User: The target is a cellulase family glycosylhydrolase from Amycolatopsis sp.

Target sequence: SIHTYNPWAFCSATAPNYLTWDGSMNYLPDGDVNHANQLFSSKGIHVAWTEMGATVKPYNGADNSDQVANYDSHIASYAKQFGQKIMVWDNGSIGIGDDQFGLLNRNTAAWQRPNIVNRLSGVYP

Starting minibinder: MPPRVRKEKRNEELTVFVLVDDDDRLITEIVDNKTGQVYQRVEPYDEDDDDVFNFDIDDIKVEFPQ

All structures and binding outcomes here are computed predictions rather than measurements.

The first trial pairs E29V with K34M in the binder. What happens?

Advisor: The pair is predicted to bind far worse than the starting design, which remains the baseline. Binder Glu29, on strand 3, rests against target Pro7 and Trp8 and hydrogen-bonds to the backbone of Trp8 and Ala9, while binder Lys34, in a loop, only grazes target Asn17. The variant cannot be placed reliably on the target. Valine's side chain cannot make those hydrogen bonds, but this trial does not separate the swaps.

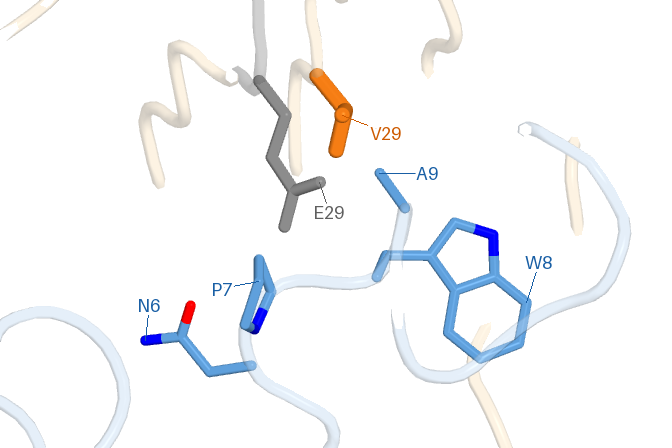
E29V near target Asn6, Pro7, Trp8 and Ala9, with the old side chain gray, the new one orange and target residues blue. Only one of the repeated predictions is pictured each time, with dashes for its possible hydrogen bonds; the description keeps to bonds found in a majority of the models.

User: What about K34E?

Advisor: Predicted binding is essentially unchanged, so the baseline stays. Binder Lys34 brushes target Asn17, and glutamate finds no lasting contact. That a charge reversal is tolerated suggests this side chain contributes little.

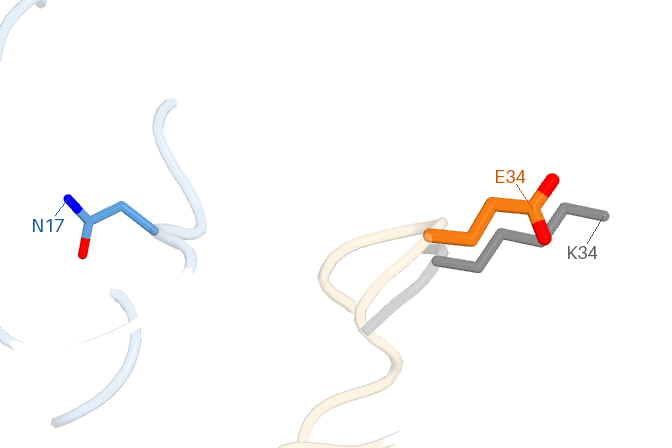
K34E beside target Asn17.

User: How does G36A fare?

Advisor: It performs about like the baseline in silico and is not kept. Binder Gly36, on strand 4, makes a backbone hydrogen bond to target Tyr18. Alanine leans against that tyrosine instead, and binder Asn33 loses its backbone hydrogen bond to target Asn17. The added nonpolar contact may offset the lost polar ones.

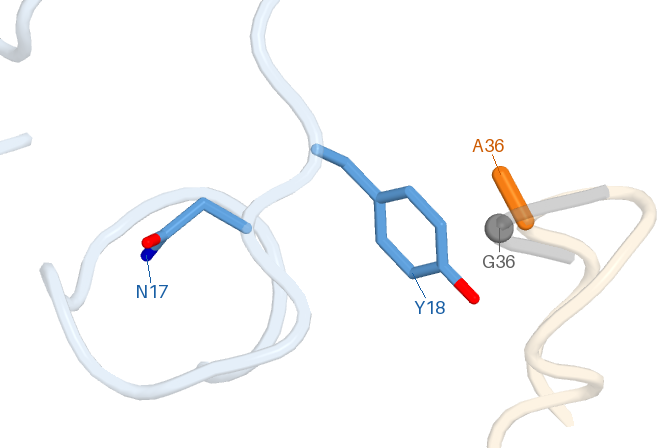
G36A with target Asn17 and Tyr18.

User: What does L19K do?

Advisor: This swap is predicted to diminish binding and is dropped. Binder Leu19, on strand 2, lies against target Trp8, whereas the lysine variant has no dependable bound arrangement. A charged group is probably a poor substitute for a hydrophobic side chain beside that indole ring.

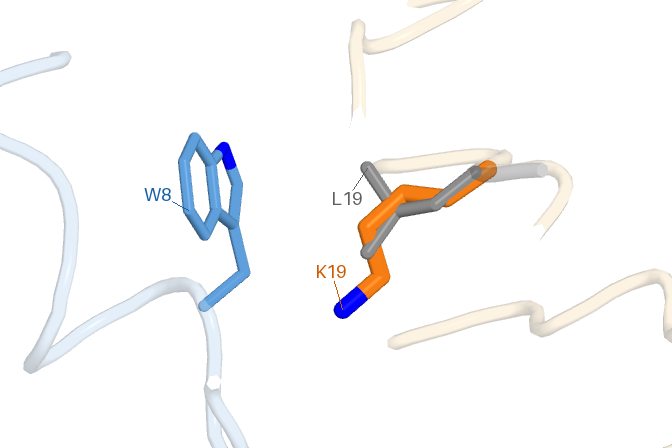
L19K next to target Trp8.

User: And Q40A?

Advisor: It is predicted to bind about as well, leaving the baseline in place. Binder Gln40, on strand 4, hydrogen-bonds to target Asn6 and touches Leu28; alanine hardly reaches Leu28. Elsewhere, binder Phe17 shifts from target Thr14 to Ala13, and binder Arg25 gains a hydrogen bond to the backbone of target His3. Glutamine's contacts seem either dispensable or compensated for.

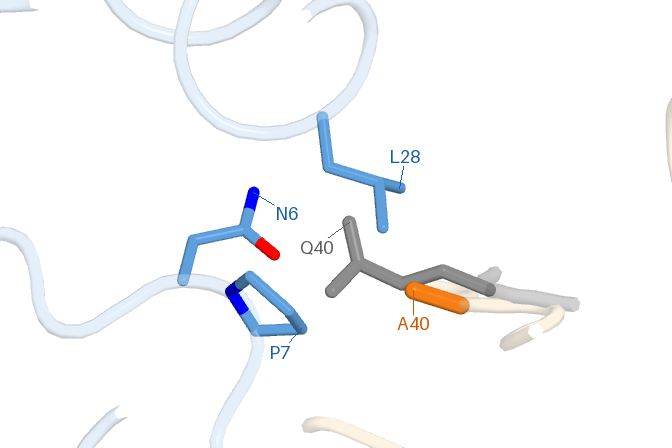
Q40A with target Asn6, Pro7 and Leu28.

User: What happens with E29V alone?

Advisor: It underperforms badly in silico and is discarded. Again no reliable complex emerges, so this swap is damaging even without K34M. The likely reason is that binder Glu29 anchors the strand by hydrogen-bonding to the backbone of target Trp8 and Ala9. A carboxylate suits exposed backbone NH groups, while valine is short and nonpolar.

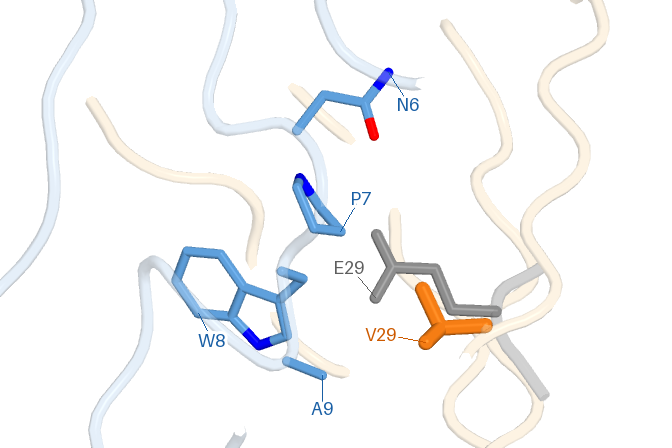
E29V with target Asn6, Pro7, Trp8 and Ala9.

User: How about F17I?

Advisor: Predicted binding holds level, and the swap is not adopted. Binder Phe17, on strand 2, spreads across target Trp8, Ala9, Thr14 and Ala15, while isoleucine keeps only Ala9. The contacts do not explain why that loss costs so little; perhaps a smaller hydrophobic residue is enough here.

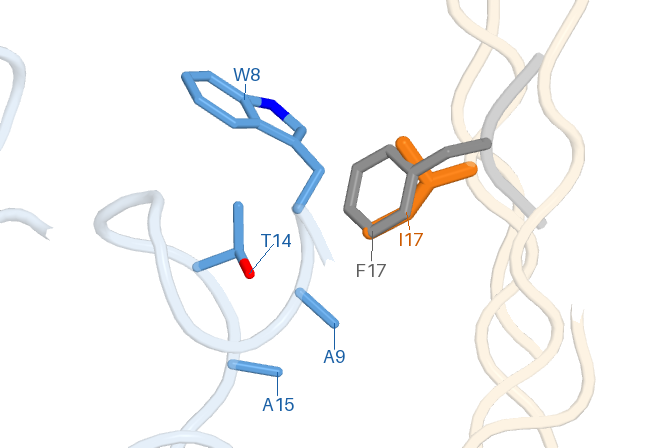
F17I among target Trp8, Ala9, Thr14 and Ala15.

User: What comes of V38P?

Advisor: It is predicted to bind far better and becomes the baseline. Binder Val38, on strand 4, contacts target Pro7, Tyr18, Met25 and Leu28, with a backbone hydrogen bond to Tyr27. Proline, which has no backbone NH, keeps only Pro7, Tyr18 and Met25.

Other contacts move too. Binder Arg10 gains a hydrogen bond to the backbone of target Ala15, binder Thr15 meets target Pro16, and binder Phe17 leaves target Ala9. Binder Asp22 switches its hydrogen bond to the backbone of target His3 and no longer sits near the like-charged target Glu51. The rigid ring may seat the whole binder more favorably.

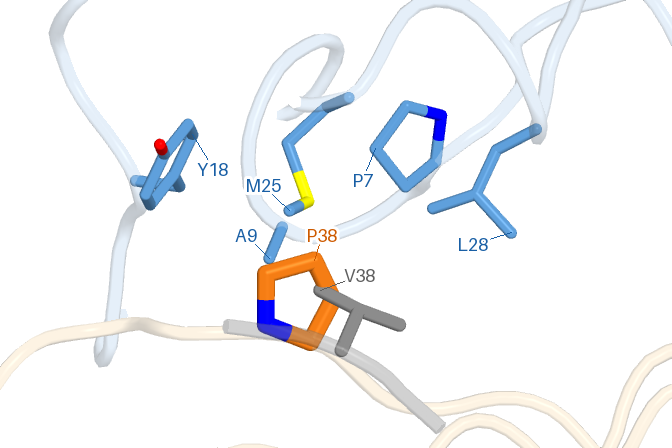
V38P with target Pro7, Ala9, Tyr18, Met25 and Leu28.

User: What is the result of T35I?

Advisor: The variant is predicted to bind far worse, so threonine stays. Binder Thr35, in a loop, only skims target Asn17 and Tyr18, yet with isoleucine the binder's placement becomes uncertain. Such faint contacts do not explain the loss. Possibly the hydroxyl helps shape the binder's own turn.

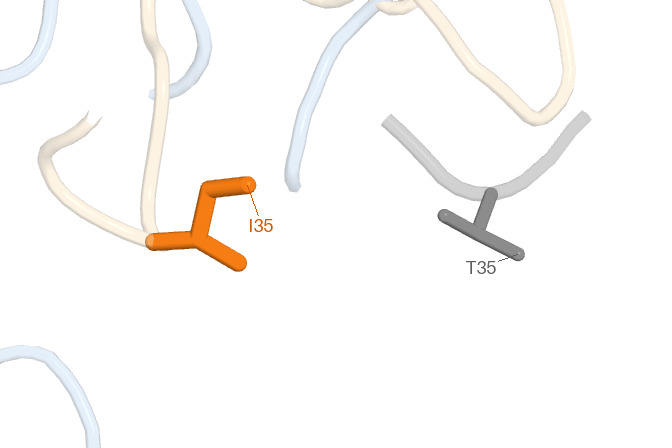
T35I, with the variant laid onto the earlier design's pose and no target residue close enough to draw.

User: And D23F?

Advisor: This swap is predicted to boost binding and joins V38P in the baseline. Binder Asp23, in a loop, hydrogen-bonds to target His35. Phenylalanine instead nestles among target Ile2, His35, Ala36, Leu39 and Trp49. Covering this largely hydrophobic patch with an aromatic ring is probably worth more than the lost hydrogen bond.

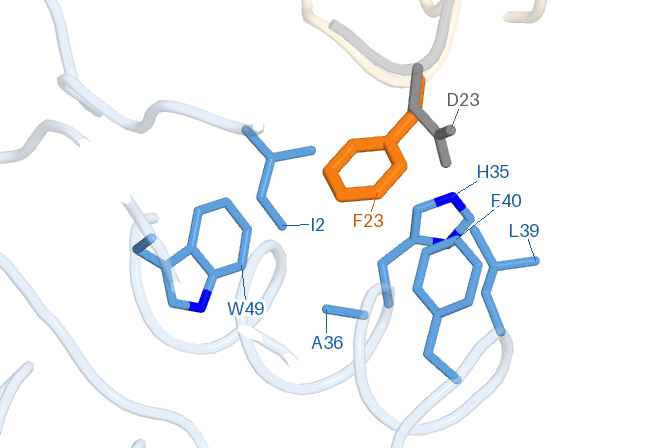
D23F with target Ile2, His35, Ala36, Leu39, Phe40 and Trp49.

User: What does F23H do at that position?

Advisor: It underperforms in silico, so binder Phe23 is retained. Histidine still meets target Ile2 and His35 but loses Ala36, Leu39 and Trp49. Being aromatic is apparently not enough: the smaller, more polar ring covers less of the patch.

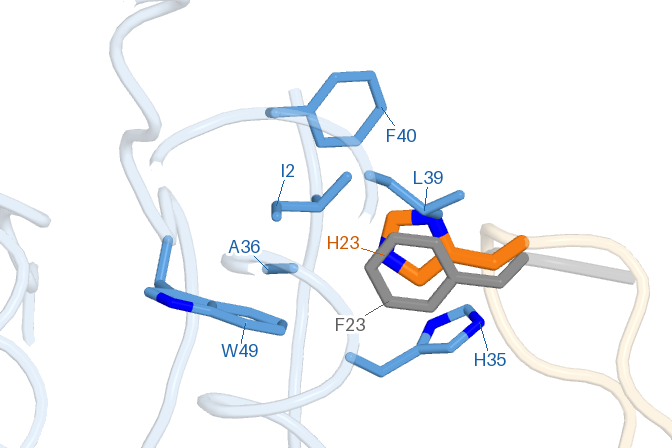
F23H with target Ile2, His35, Ala36, Leu39, Phe40 and Trp49.

User: How do P3K and L19F fare together?

Advisor: The pair is predicted to bind about the same, and neither is carried forward. Binder Pro3, in a loop, sits against target Tyr5 and Trp8, which lysine only brushes. Binder Phe19 keeps leucine's contact with target Trp8, and binder Phe23 additionally reaches target Phe40. Both swaps could be neutral, or their effects could cancel.

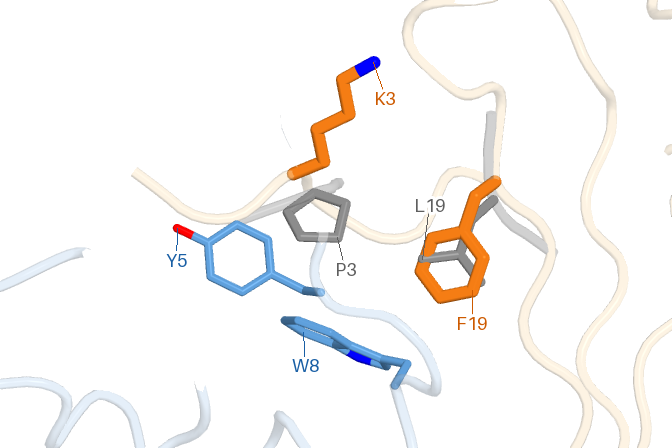
P3K and L19F near target Tyr5 and Trp8.

User: What about D32N with E63N?

Advisor: This pair outperforms the baseline in silico, and both swaps are kept. Binder position 32, on strand 3, only grazes target Pro16 before and after, and binder position 63, in a loop, has no persistent target contact either way. The contacts therefore do not explain the gain. Removing negative charge may help, but neither swap can be credited individually.

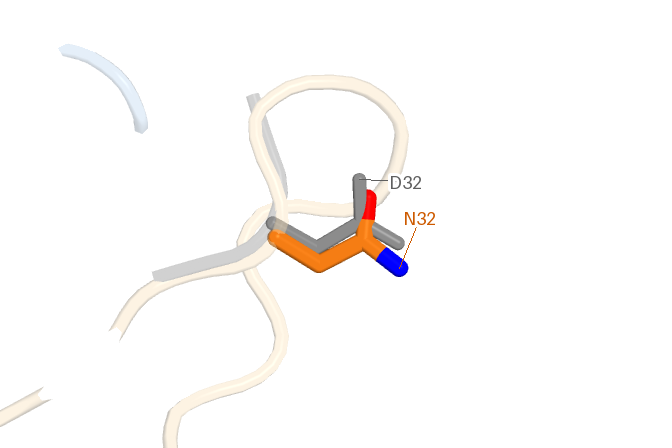
D32N, with no target residue close enough to draw.

User: How does P2R turn out?

Advisor: It is predicted to diminish binding sharply and is rejected. Binder Pro2, in the N-terminal loop, tucks among target Tyr5, Trp8, Trp89 and Phe101. Arginine leaves this aromatic cluster to form a salt bridge with target Asp98 and touch Asp99. Binder Met1 gains a backbone hydrogen bond to target Tyr5, and binder Phe23 reaches target Phe40. These additions apparently cannot replace a compact nonpolar ring held against aromatic side chains.

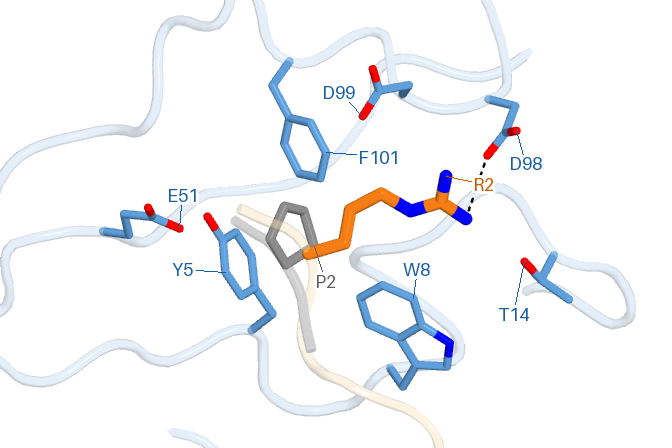
P2R with target residues including Tyr5, Trp8, Asp98, Asp99 and Phe101.

User: And P38T?

Advisor: Threonine underperforms by a wide margin in silico, so binder Pro38 stays. Close contact with target Pro7, Tyr18 and Met25 gives way to glancing contact with those residues and Ala9, Tyr27 and Leu28. Binder Thr15 and Val31 both lose target Pro16, binder Arg10 moves its hydrogen bond from target Ala15 back to Thr14, and binder Phe17 gains target Ala9 and Ala15. Since valine also trails proline, the ring's shape or rigidity probably matters beyond hydrophobicity.

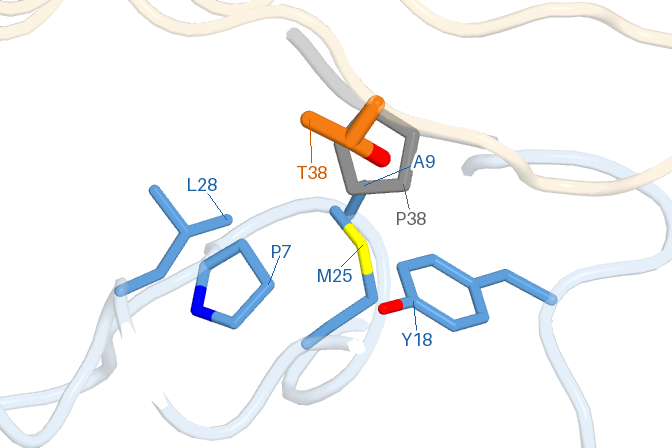
P38T with target Pro7, Ala9, Tyr18, Met25 and Leu28.

User: What happens with Q40F?

Advisor: It is predicted to bind far worse and is not kept. Phenylalanine touches target Asn6 and Leu28 but lacks glutamine's hydrogen bond to Asn6. Binder Val31 loses target Ala9 and Pro16, which binder Phe17 and Asn33 respectively pick up, and binder Arg10 shifts from target Ala15 to Thr14. Alanine also lacks that hydrogen bond and is tolerated on an earlier baseline, so bulk disturbing the fit is the likelier cause.

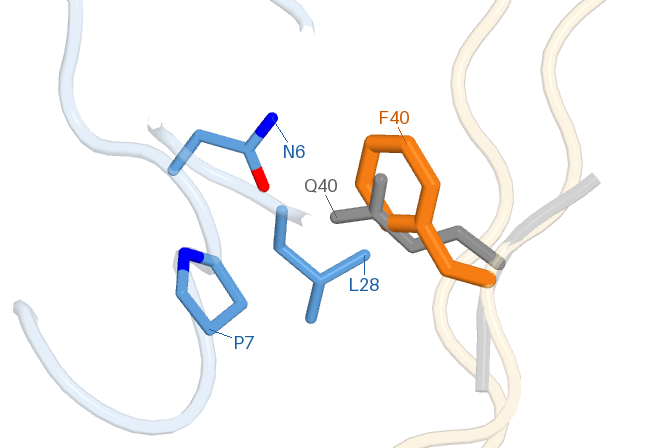
Q40F with target Asn6, Pro7 and Leu28.

User: How about R25P?

Advisor: The swap is predicted to diminish binding greatly, and the baseline stands. Binder Arg25, on strand 3, forms a salt bridge with target Asp32 and lies along His35. The proline variant yields no trustworthy bound structure. Proline removes the charge and may also distort the strand, and this trial cannot tell those effects apart.

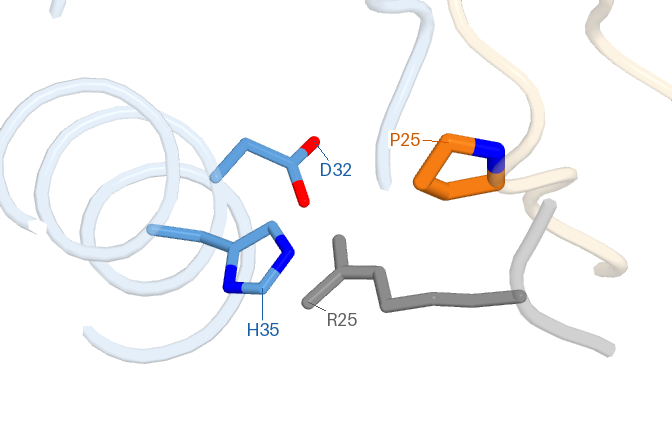
R25P, with the variant laid onto the earlier design's pose, beside target Asp32 and His35.

User: What do F23D and I57L do together?

Advisor: They are predicted to bind far worse, and both are dropped. Binder Asp23 offers only a hydrogen bond to target His35, where phenylalanine covers Ile2, His35, Ala36, Leu39 and Trp49. Binder loop position 57 makes no stable target contact with either residue. Binder Met1 gains target Trp89, and binder Asp21 is no longer near the like-charged target Asp32, without rescuing the design. The earlier D23F trial points to position 23, though I57L may contribute.

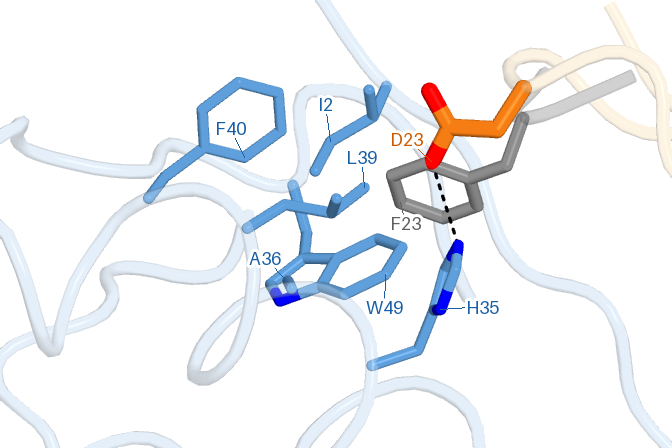
F23D with target Ile2, His35, Ala36, Leu39, Phe40 and Trp49.

User: Which design is best overall?

Advisor: The one carrying V38P, D23F, D32N and E63N. It is predicted to bind far better than the start, and its interface is modelled with confidence.

Final sequence: MPPRVRKEKRNEELTVFVLVDDFDRLITEIVNNKTGQPYQRVEPYDEDDDDVFNFDIDDIKVNFPQ

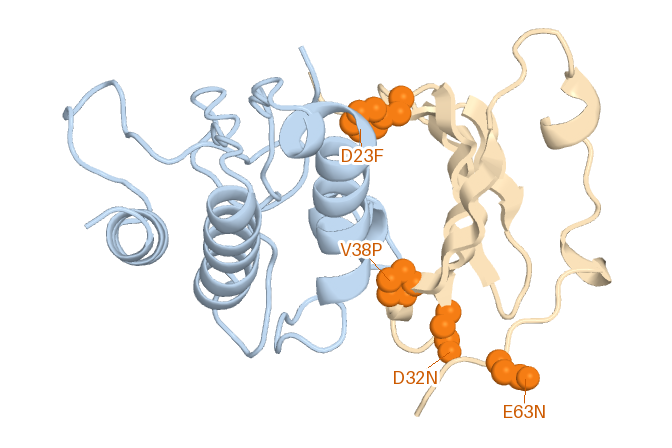
The whole final complex, with the target pale blue, the binder pale orange and side chains that differ from the start as orange spheres.

User: What does this target want from a binder?

Advisor: The predictions favor nonpolar rings matched to the target's hydrophobic patches: binder Pro2 among target Tyr5, Trp8, Trp89 and Phe101; binder Phe23 against target Ile2, His35, Ala36, Leu39 and Trp49; and binder Pro38 against target Pro7, Tyr18 and Met25. A hydrophobic residue at binder position 19 suits target Trp8.

Among polar residues, they favor binder Glu29 for the backbone of target Trp8 and Ala9, and probably binder Arg25 opposite target Asp32, although it is compared only with proline. Binder Thr35 and the paired Asn32 and Asn63 are also preferred, for reasons the contacts leave unclear. Binder positions 17, 34 and 36 tolerate the single swaps tried, and position 40 accepts glutamine or alanine.

In the binder, the predictions argue against charged or polar replacements at positions 2, 19, 23 and 38, even when these bring a new salt bridge or hydrogen bond. They also disfavor valine at 29, proline at 25, isoleucine at 35 and a bulky aromatic ring at 40.